The binder covered a long surface of a DUF4440 domain-containing protein from Gammaproteobacteria, running from a loop and short helix, along exposed strands, to a cluster of aromatic and aliphatic side chains. Every verdict here reflects a computed assessment of a modelled interface, and no structure or affinity was measured.

Target sequence: MNKLMCTLLVLMILPGCKKSEDLETSVNNRWQAVVENDLEKAYEYFSPGYKKIENLLSYRNRIATAKINMNWTSGKYKSAQCETDSDTDTVSTCKVQVQVAYTYTFPRRSMGTVGTESVVVEDWIQVKGKWYLVPKER

Starting binder sequence: IDELFENENPTPKDQDELVQKLKAYVRQTDPTFDEGIEIVDRWHTQGEKAIKLAKKEGKSKKEIAAIAKRNKELQKELFIVVAEKHKDELFQ

Predicted complex (target, then binder):
């Protein structure tokens, strides 16, 4: 007496529905990378076009120079103003306000170190479902 | 910006020249930013000069600490005003 036992449990959870990071998450993850000095990760958020202008080595050197006197302690997404293609309901560009906490150490030692926060504006674009930072011209 | 503050022991003439460079920098960023110019002047007179004068006059530790605390706040304002043009470079 053979009982039919069809127990094909495909418990293989496919590794992730590849859900794109949203804008806020992308901005916050990039700033976390900057704060942790994970510059490869921070650099990967630059747009493909900007990466042709500044390679990873140049980026590392620029940040290392700034860090002689600067220390970024946090960065958090605050708000964004975005342009949307109404035909496709696709967000393509955003200006993002980021609250950044940091310290600055004056080269003149008698002036010491100051800490403050600033709101910085970042330009972000979405390309094939991924958000990228477009740095302002230096 | 960092090179502006590299002189550890400025003479009064060195400090006056620095003040003029800082004001020029503020005006280059925004020619109409009078508040920024006032911040530079306040740092110079009510901060840096005031603490040097208090030390020279032998004021108490408490009095000098109060002036130093004020000067620290003026230094924050000074950096913010001077860093405005470089925000994008500093934070990207």
């Amino acid at each position: 007496m053979n009982k039919l036992m069809c127990t094909l449990l495909v418990l293989m959870i496919l590794p992730g529905c590849k859900k794109s990071e949203d804008l806020e998450t992308s901005v916050n993850n990039r700033w976390q990378a900057v704060v942790e000095n994970d510059l490869e990760k921070a650099y990967e958020y630059f747009s493909p076009g900007y990466k042709k202008i500044e390679n990873l080595l140049s980026y590392r050197n620029r940040i290392a120079t700034a860090k002689i006197n600067m220390n970024w302690t946090s960065g958090k997404y605050k708000s964004a103003q975005c342009e949307t293609d109404s035909d496709t309901d696709t967000v393509s560009t955003c200006k993002v306000q980021v609250q950044v906490a940091y310290t600055y150490t004056f080269p003149r030692r008698s002036m010491g170190t100051v800490g403050t926060e600033s709101v910085v504006v970042e330009d972000w674009i979405q390309v094939k479902g991924k958000w990228y930072l477009v740095p302002k011209e230096r | 910006i960092d090179e502006l503050f590299e002189n550890e022991n400025p003479t009064p003439k060195d400090q006056d020249e620095l003040v003029q460079k800082l004001k020029a920098y503020v005006r280059q960023t925004d020619p109409t930013f009078d508040e920024g110019i006032e911040i530079v002047d306040r740092w110079h007179t009510q901060g840096e000069k005031a603490i040097k004068l208090a030390k020279k006059e032998g004021k108490s530790k408490k009095e000098i600490a109060a002036i130093a605390k004020r000067n620290k706040e003026l230094q924050k304002e000074l950096f913010i005003v001077v860093a405005e043009k470089h925000k994008d470079e500093l934070f990207q």

The starting binder met the target with its N-terminal region, helices 2 and 3, and its C-terminal tail. Each variant was made from, and compared with, the best design up to that point, called the working design. All mutations were in the binder.

Q75Y/K87R/Q92M was expected to be a much stronger binder and became the working design. In helix 3, Y75 kept the glutamine's contacts with target F106 and M111, now with an aromatic ring suited to these nonpolar neighbours, and added a hydrogen bond to the M111 backbone. R87 lost the lysine's bond to the target V119 backbone. In the tail, M92 kept backbone bonds to target R30 and Y59, trading a bond to K136 for contact with R138. The pose shifted: binder D2 and F5 lost contacts, while F33, I37 and V40 of helix 2 settled against target Y104 and F106. No single mutation could be credited.

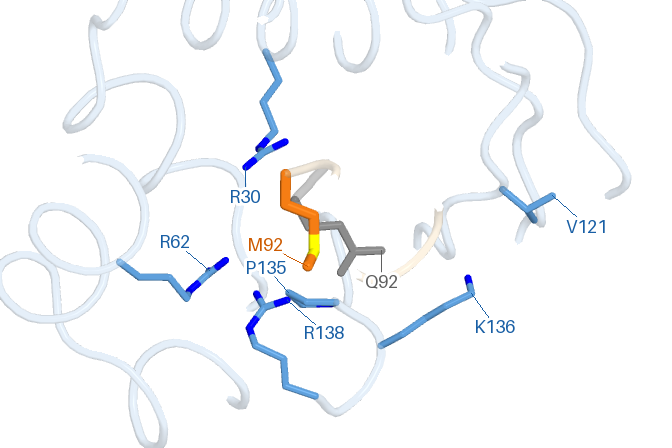
Q92M near target R30, P135, K136 and R138, with the old side chain gray, the new one orange and target residues blue. Here and below, any dashes link polar atoms that lie close in one sampled model; a bond that most other predictions lack is treated as absent in the text.

V40K/K76I/M92W sharply reduced predicted binding. V40 had rested against target F106, K76 had touched V114 and bonded to the G115 backbone, and M92 had lain against P135 and R138. The variant could not be placed reliably, so a clash between charged lysine and the nonpolar surroundings of position 40 was only one possible cause.

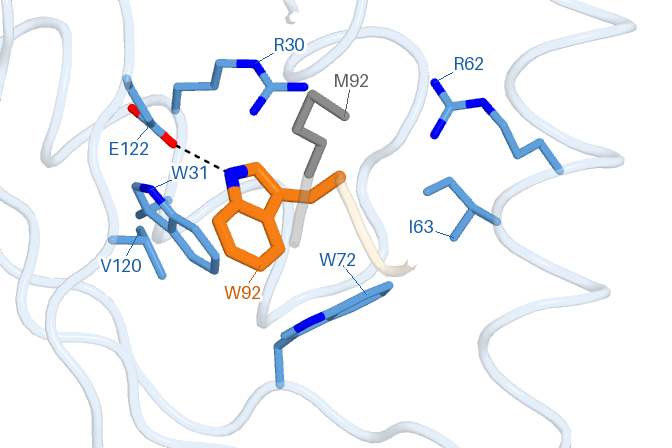
M92W with target R30, W31, R62 and W72.

F79L/R87K was a far poorer predicted binder. In helix 3, F79 had spanned target Y102, Y104, F106 and V114. Leucine lost both tyrosines and reached M111 as the pose shifted, and binder Y75 lost its hydrogen bond. K87 gained contacts, including a bond to target S118, which suggested that losing the broad ring at 79 was the costlier change.

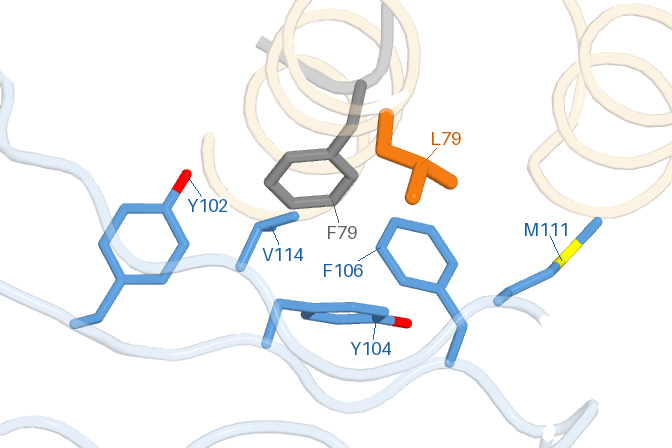
F79L among target Y102, Y104, F106, M111 and V114.

K72R/E89S/L90P was much less likely to bind, by the model. K72 and E89 had only grazed the target, whereas the backbone of L90, at the end of helix 3, had bonded to target W72. Proline may have distorted that last turn, but no dependable pose emerged to show it.

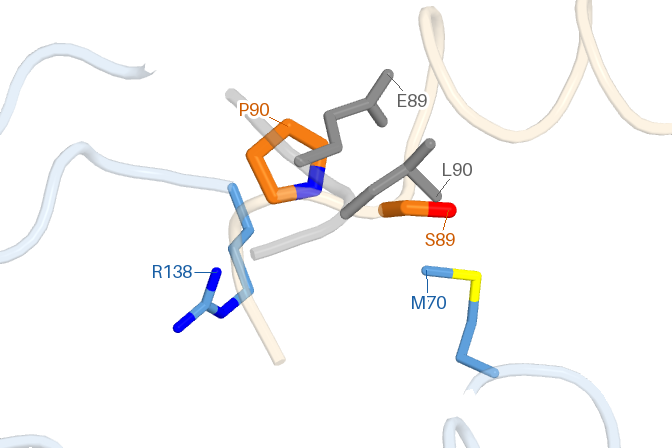
L90P and E89S near target M70 and R138, with the variant laid onto the earlier design's pose.

I37M/H44L/R87M was predicted to be strongly deleterious. M37 added target F106 to the isoleucine's contact with Y104, and M87 lay against V119 and V120, where arginine had scarcely reached. L44 kept target M111 and met R108, but could not make the histidine's hydrogen bond to S110. Binder F33, Y75 and K76 also lost contacts, apparently outweighing the added nonpolar surface.

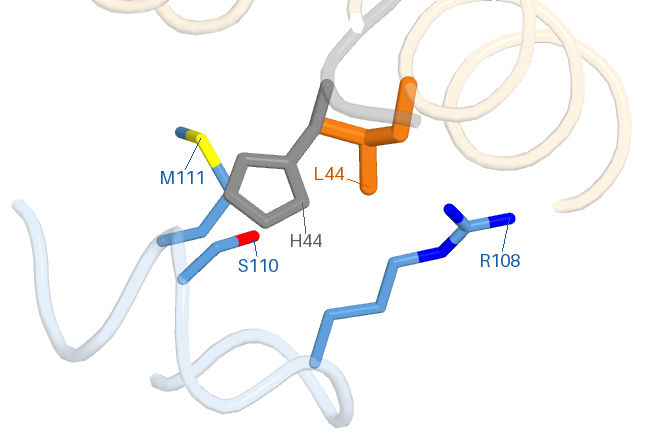
H44L beside target R108, S110 and M111.

With F33Q/H44V/D88E, predicted binding fell steeply. F33 had lain against target Y104, H44 against S110 and M111, and D88 against K136. The model found no convincing arrangement, though removing two rings from helix 2 plausibly weakened its fit.

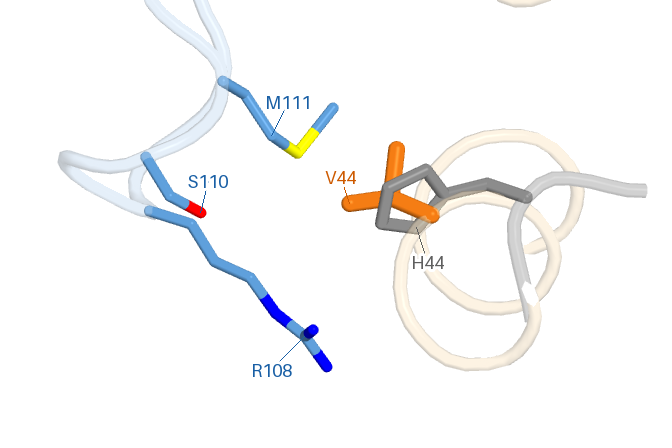
H44V near target R108, S110 and M111.

L90Y/F91I was expected to be a much weaker binder. Next to L90 and its backbone bond, tail residue F91 had filled a pocket formed by target W31, W72, V100, Y102 and V120. The new contacts were uncertain, but a smaller, branched isoleucine would be unlikely to match a flat ring against those aromatic walls.

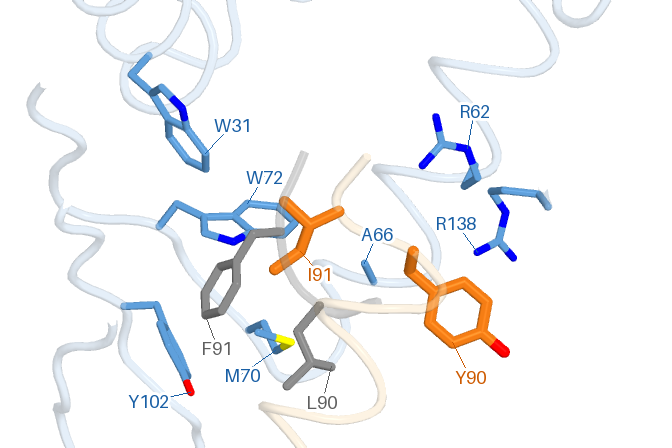
F91I and L90Y with target W31, M70, W72 and Y102.

H44W/R87G/D88E reduced predicted binding. Tryptophan preserved the histidine's bond to target S110 and its contact with M111. Neither G87 nor E88 engaged the target consistently, so the contact with K136 went, and binder K76 and I80 lost interactions too. The cost seemed to lie in helix 3, which glycine may have loosened.

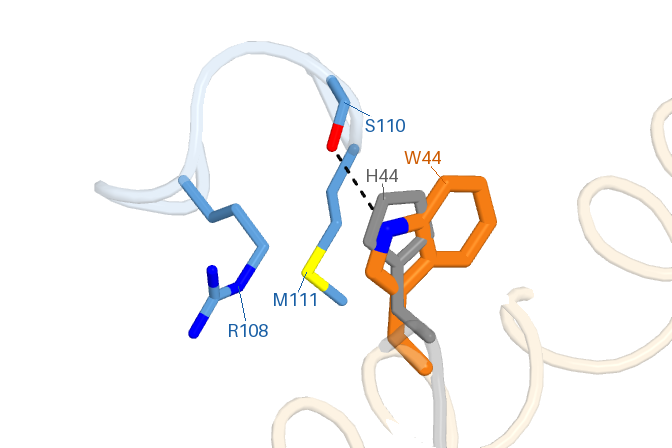
H44W beside target R108, S110 and M111.

By the model, F33Y/V40T/H44R was far less likely to bind. All three sites were in helix 2, where they had met target Y104, F106, and S110 and M111, respectively. Each replacement added polarity against a largely nonpolar patch, a possible explanation that could not be checked without a trustworthy pose.

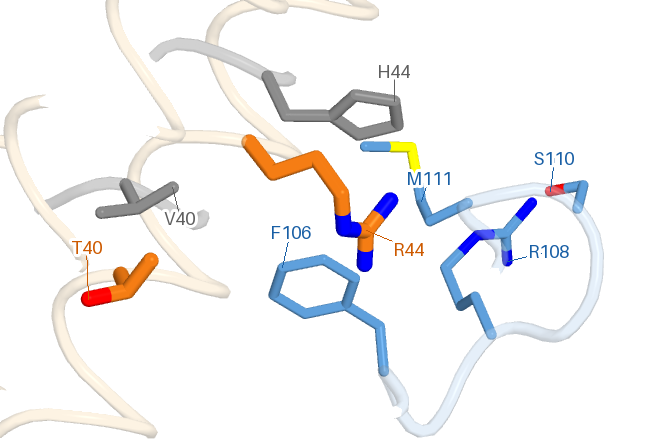
H44R and V40T near target F106, R108, S110 and M111.

D41N/L90I/F91H made a much poorer predicted binder. N41 lost the aspartate's salt bridge to target R108. The more polar H91 left the pocket and made a backbone bond to target R62, while I90 exchanged the backbone bond to W72 for nonpolar contacts and binder M92 moved against W31. This rearranged tail appeared to be a poor substitute for a seated phenylalanine.

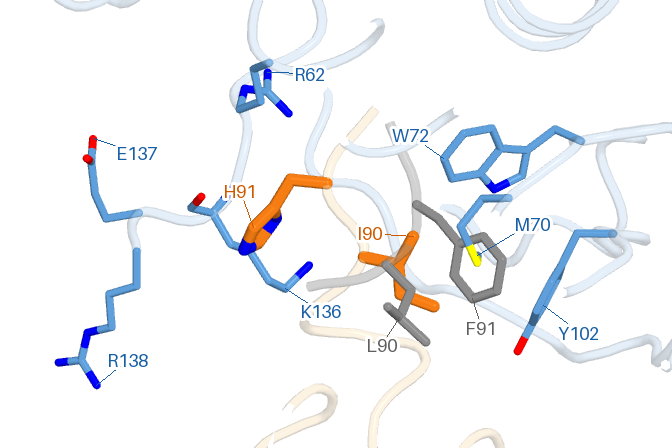
F91H and L90I with target R62, M70, W72 and Y102.

For D41E/R87F/F91K, predicted binding was greatly reduced. E41 lost the salt bridge and made no lasting contact. Charged K91 lay outside the pocket, by target P135, E137 and R138, and the pose shifted so that F87 entered it instead. The pocket evidently suited a phenyl ring, but supplying one from position 87 did not rescue this variant.

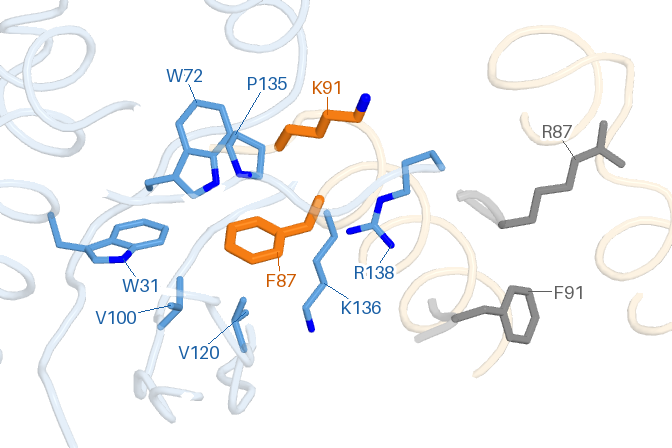
F91K and R87F with target W31, W72, V120 and R138, the old binder laid onto the new pose.

Y75Q/I80V/M92Q was predicted to be highly deleterious. Q75 lost the bond to the target M111 backbone, Q92 regained its bond to K136, and the shorter V80 only brushed T116, which isoleucine had covered. Binder F5 returned to the target loop, while F33, I37 and V40 disengaged. This reversal suggested that Y75, M92 or both supported the pose that brought helix 2 in.

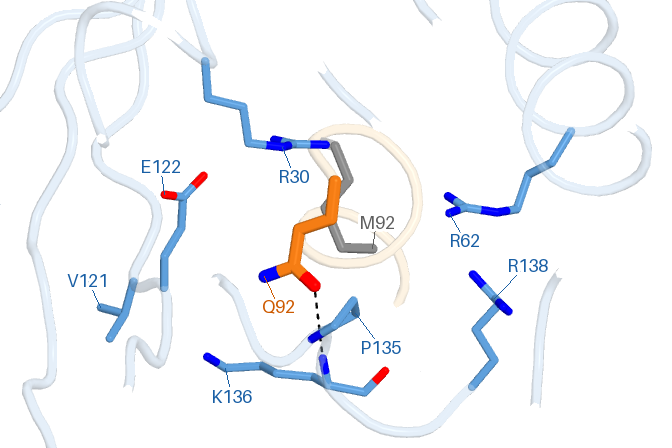
M92Q near target R30, P135, K136 and R138.

K76R/F79I was expected to bind far more weakly. K76 had contacted target V114 and G115, and F79 the neighbouring aromatic patch. No reliable complex was obtained, but as with leucine, an aliphatic residue at 79 may have covered too little of that patch.

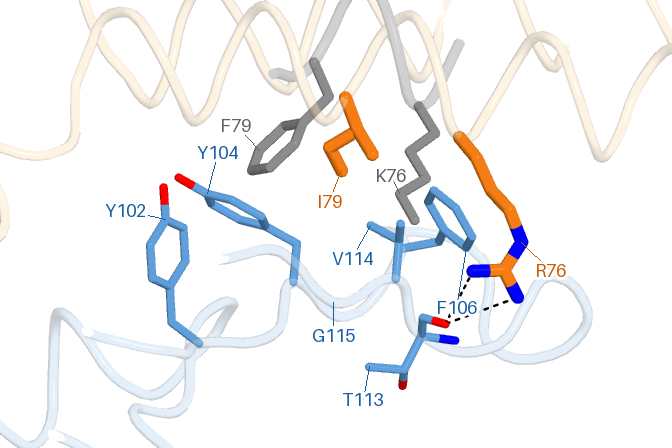
F79I and K76R with target Y102, Y104, F106, V114 and G115.

F33I/F91Q was a poorer predicted binder. I33 no longer held target Y104, and polar Q91 abandoned the pocket for K136. Binder M92 moved against target W72, but the L90 backbone bond and the D88 contact disappeared. Either lost ring could have accounted for the decline.

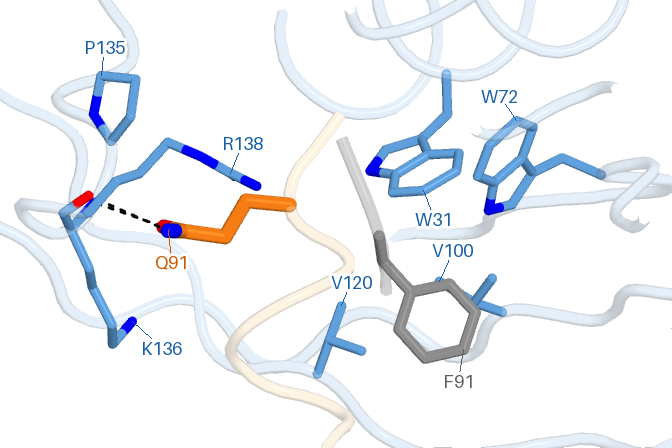
F91Q with target W31, W72, V120 and K136.

The model rated F33D/F79L/E89D as much less likely to bind. E89 had been peripheral, but both phenylalanines had touched target Y104. The variant's placement was unresolved; stripping both rings from that tyrosine and adding a charge nearby was a plausible cause.

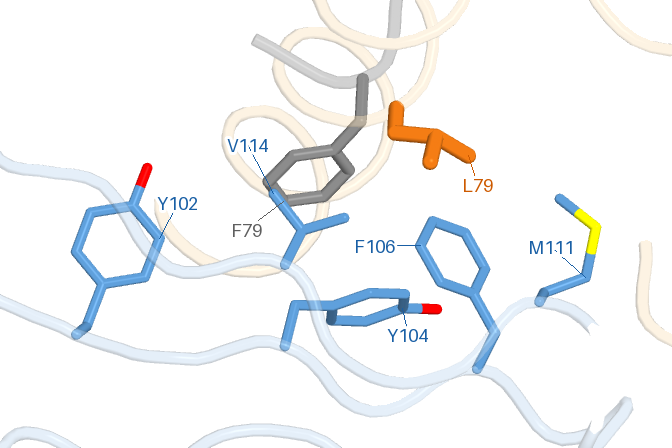
F79L with target Y102, Y104, F106 and V114.

Predicted binding also dropped heavily with F33Q/H44Q/E48D. These helix 2 mutations replaced the ring on target Y104 and the ring by S110 and M111, and shortened a glutamate that had just reached S110. With no credible pose, their effects could not be separated.

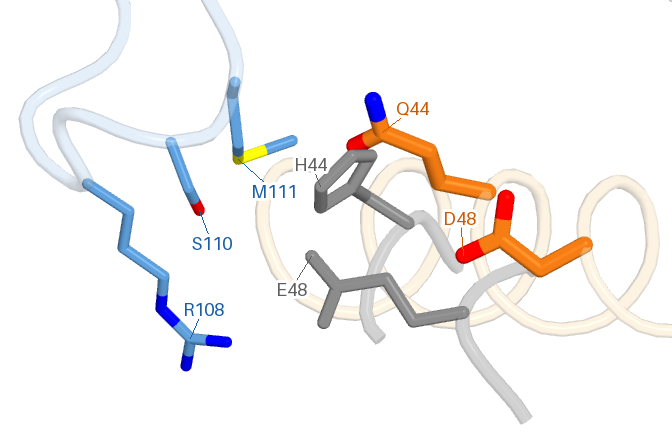
H44Q and E48D near target R108, S110 and M111.

I37M/A83G was expected to be a considerably weaker binder. M37 again reached target F106 as well as Y104. G83 lost the alanine's marginal contact with Y102, and binder I80 came away from T116. These small changes did not explain so large a drop, although glycine may have destabilized helix 3.

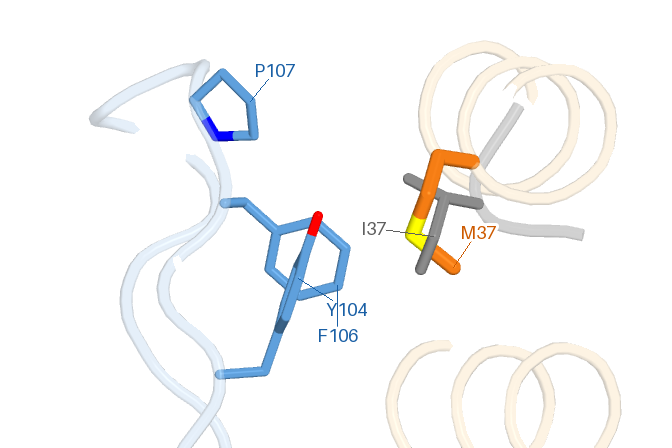
I37M beside target Y104, F106 and P107.

F79Y/E89Q was a far poorer predicted binder, despite its conservative chemistry. E89 had hardly met target R138, so suspicion fell on the hydroxyl added at 79, which may not have fitted among target Y102, Y104, F106 and V114. No well-defined pose was available to confirm this.

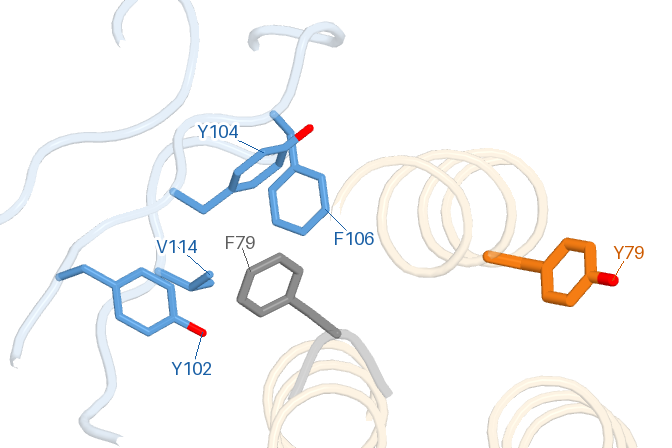
F79Y among target Y102, Y104, F106 and V114, with the variant laid onto the earlier design's pose.

D41S/R87K improved predicted binding and became the working design. Where arginine had only skimmed the target strand, K87 bonded to the V119 backbone and lay against V120. S41 gave up the salt bridge to target R108 and most of its contact with M111, while binder I37 gained F106. The bridge was therefore dispensable here. The restored lysine was a plausible source of the gain, though neither mutation was tested alone.

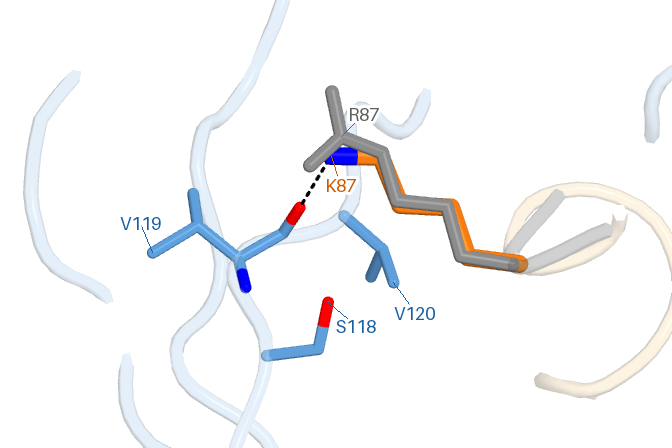
R87K beside target S118, V119 and V120.

That variant was the best overall, with a confidently modelled interface and much better predicted binding than the start. It carried D41S, Q75Y and Q92M, with position 87 back to lysine.

Final binder sequence: IDELFENENPTPKDQDELVQKLKAYVRQTDPTFDEGIEIVSRWHTQGEKAIKLAKKEGKSKKEIAAIAKRNKELYKELFIVVAEKHKDELFM

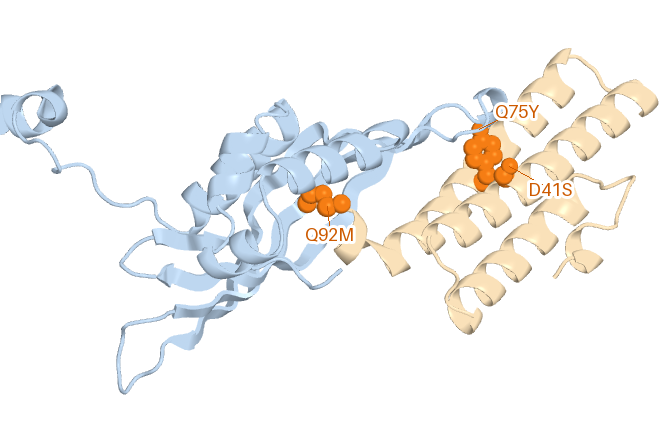
The whole final complex, with the target pale blue, the binder pale orange and side chains that differ from the start as orange spheres.

The predictions favored a binder that covered two hydrophobic sites on this target. Binder F91 filled the pocket of target W31, M70, W72, V100, Y102 and V120, flanked by backbone bonds from binder L90 and M92. Binder F79 spanned target Y102, Y104, F106 and V114, with aromatic F33 and Y75, aliphatic I37 and V40, and H44 extending the cover across that patch to target M111. Between the sites, the favored design set I80 against target T116 and used lysines at 76 and 87 to bond to the strand backbone. It tolerated a small polar residue at 41, with binder T45 and E48 engaging target R108.

The predictions argued against replacing F79, even with tyrosine, against aliphatic or polar residues at 91, and against glycine or proline in helix 3. Variants that altered F33, V40 or H44 also fared worse. Because mutations always came in groups, these preferences were inferences, best supported at 33, 79 and 91, where several different replacements accompanied losses in predicted binding.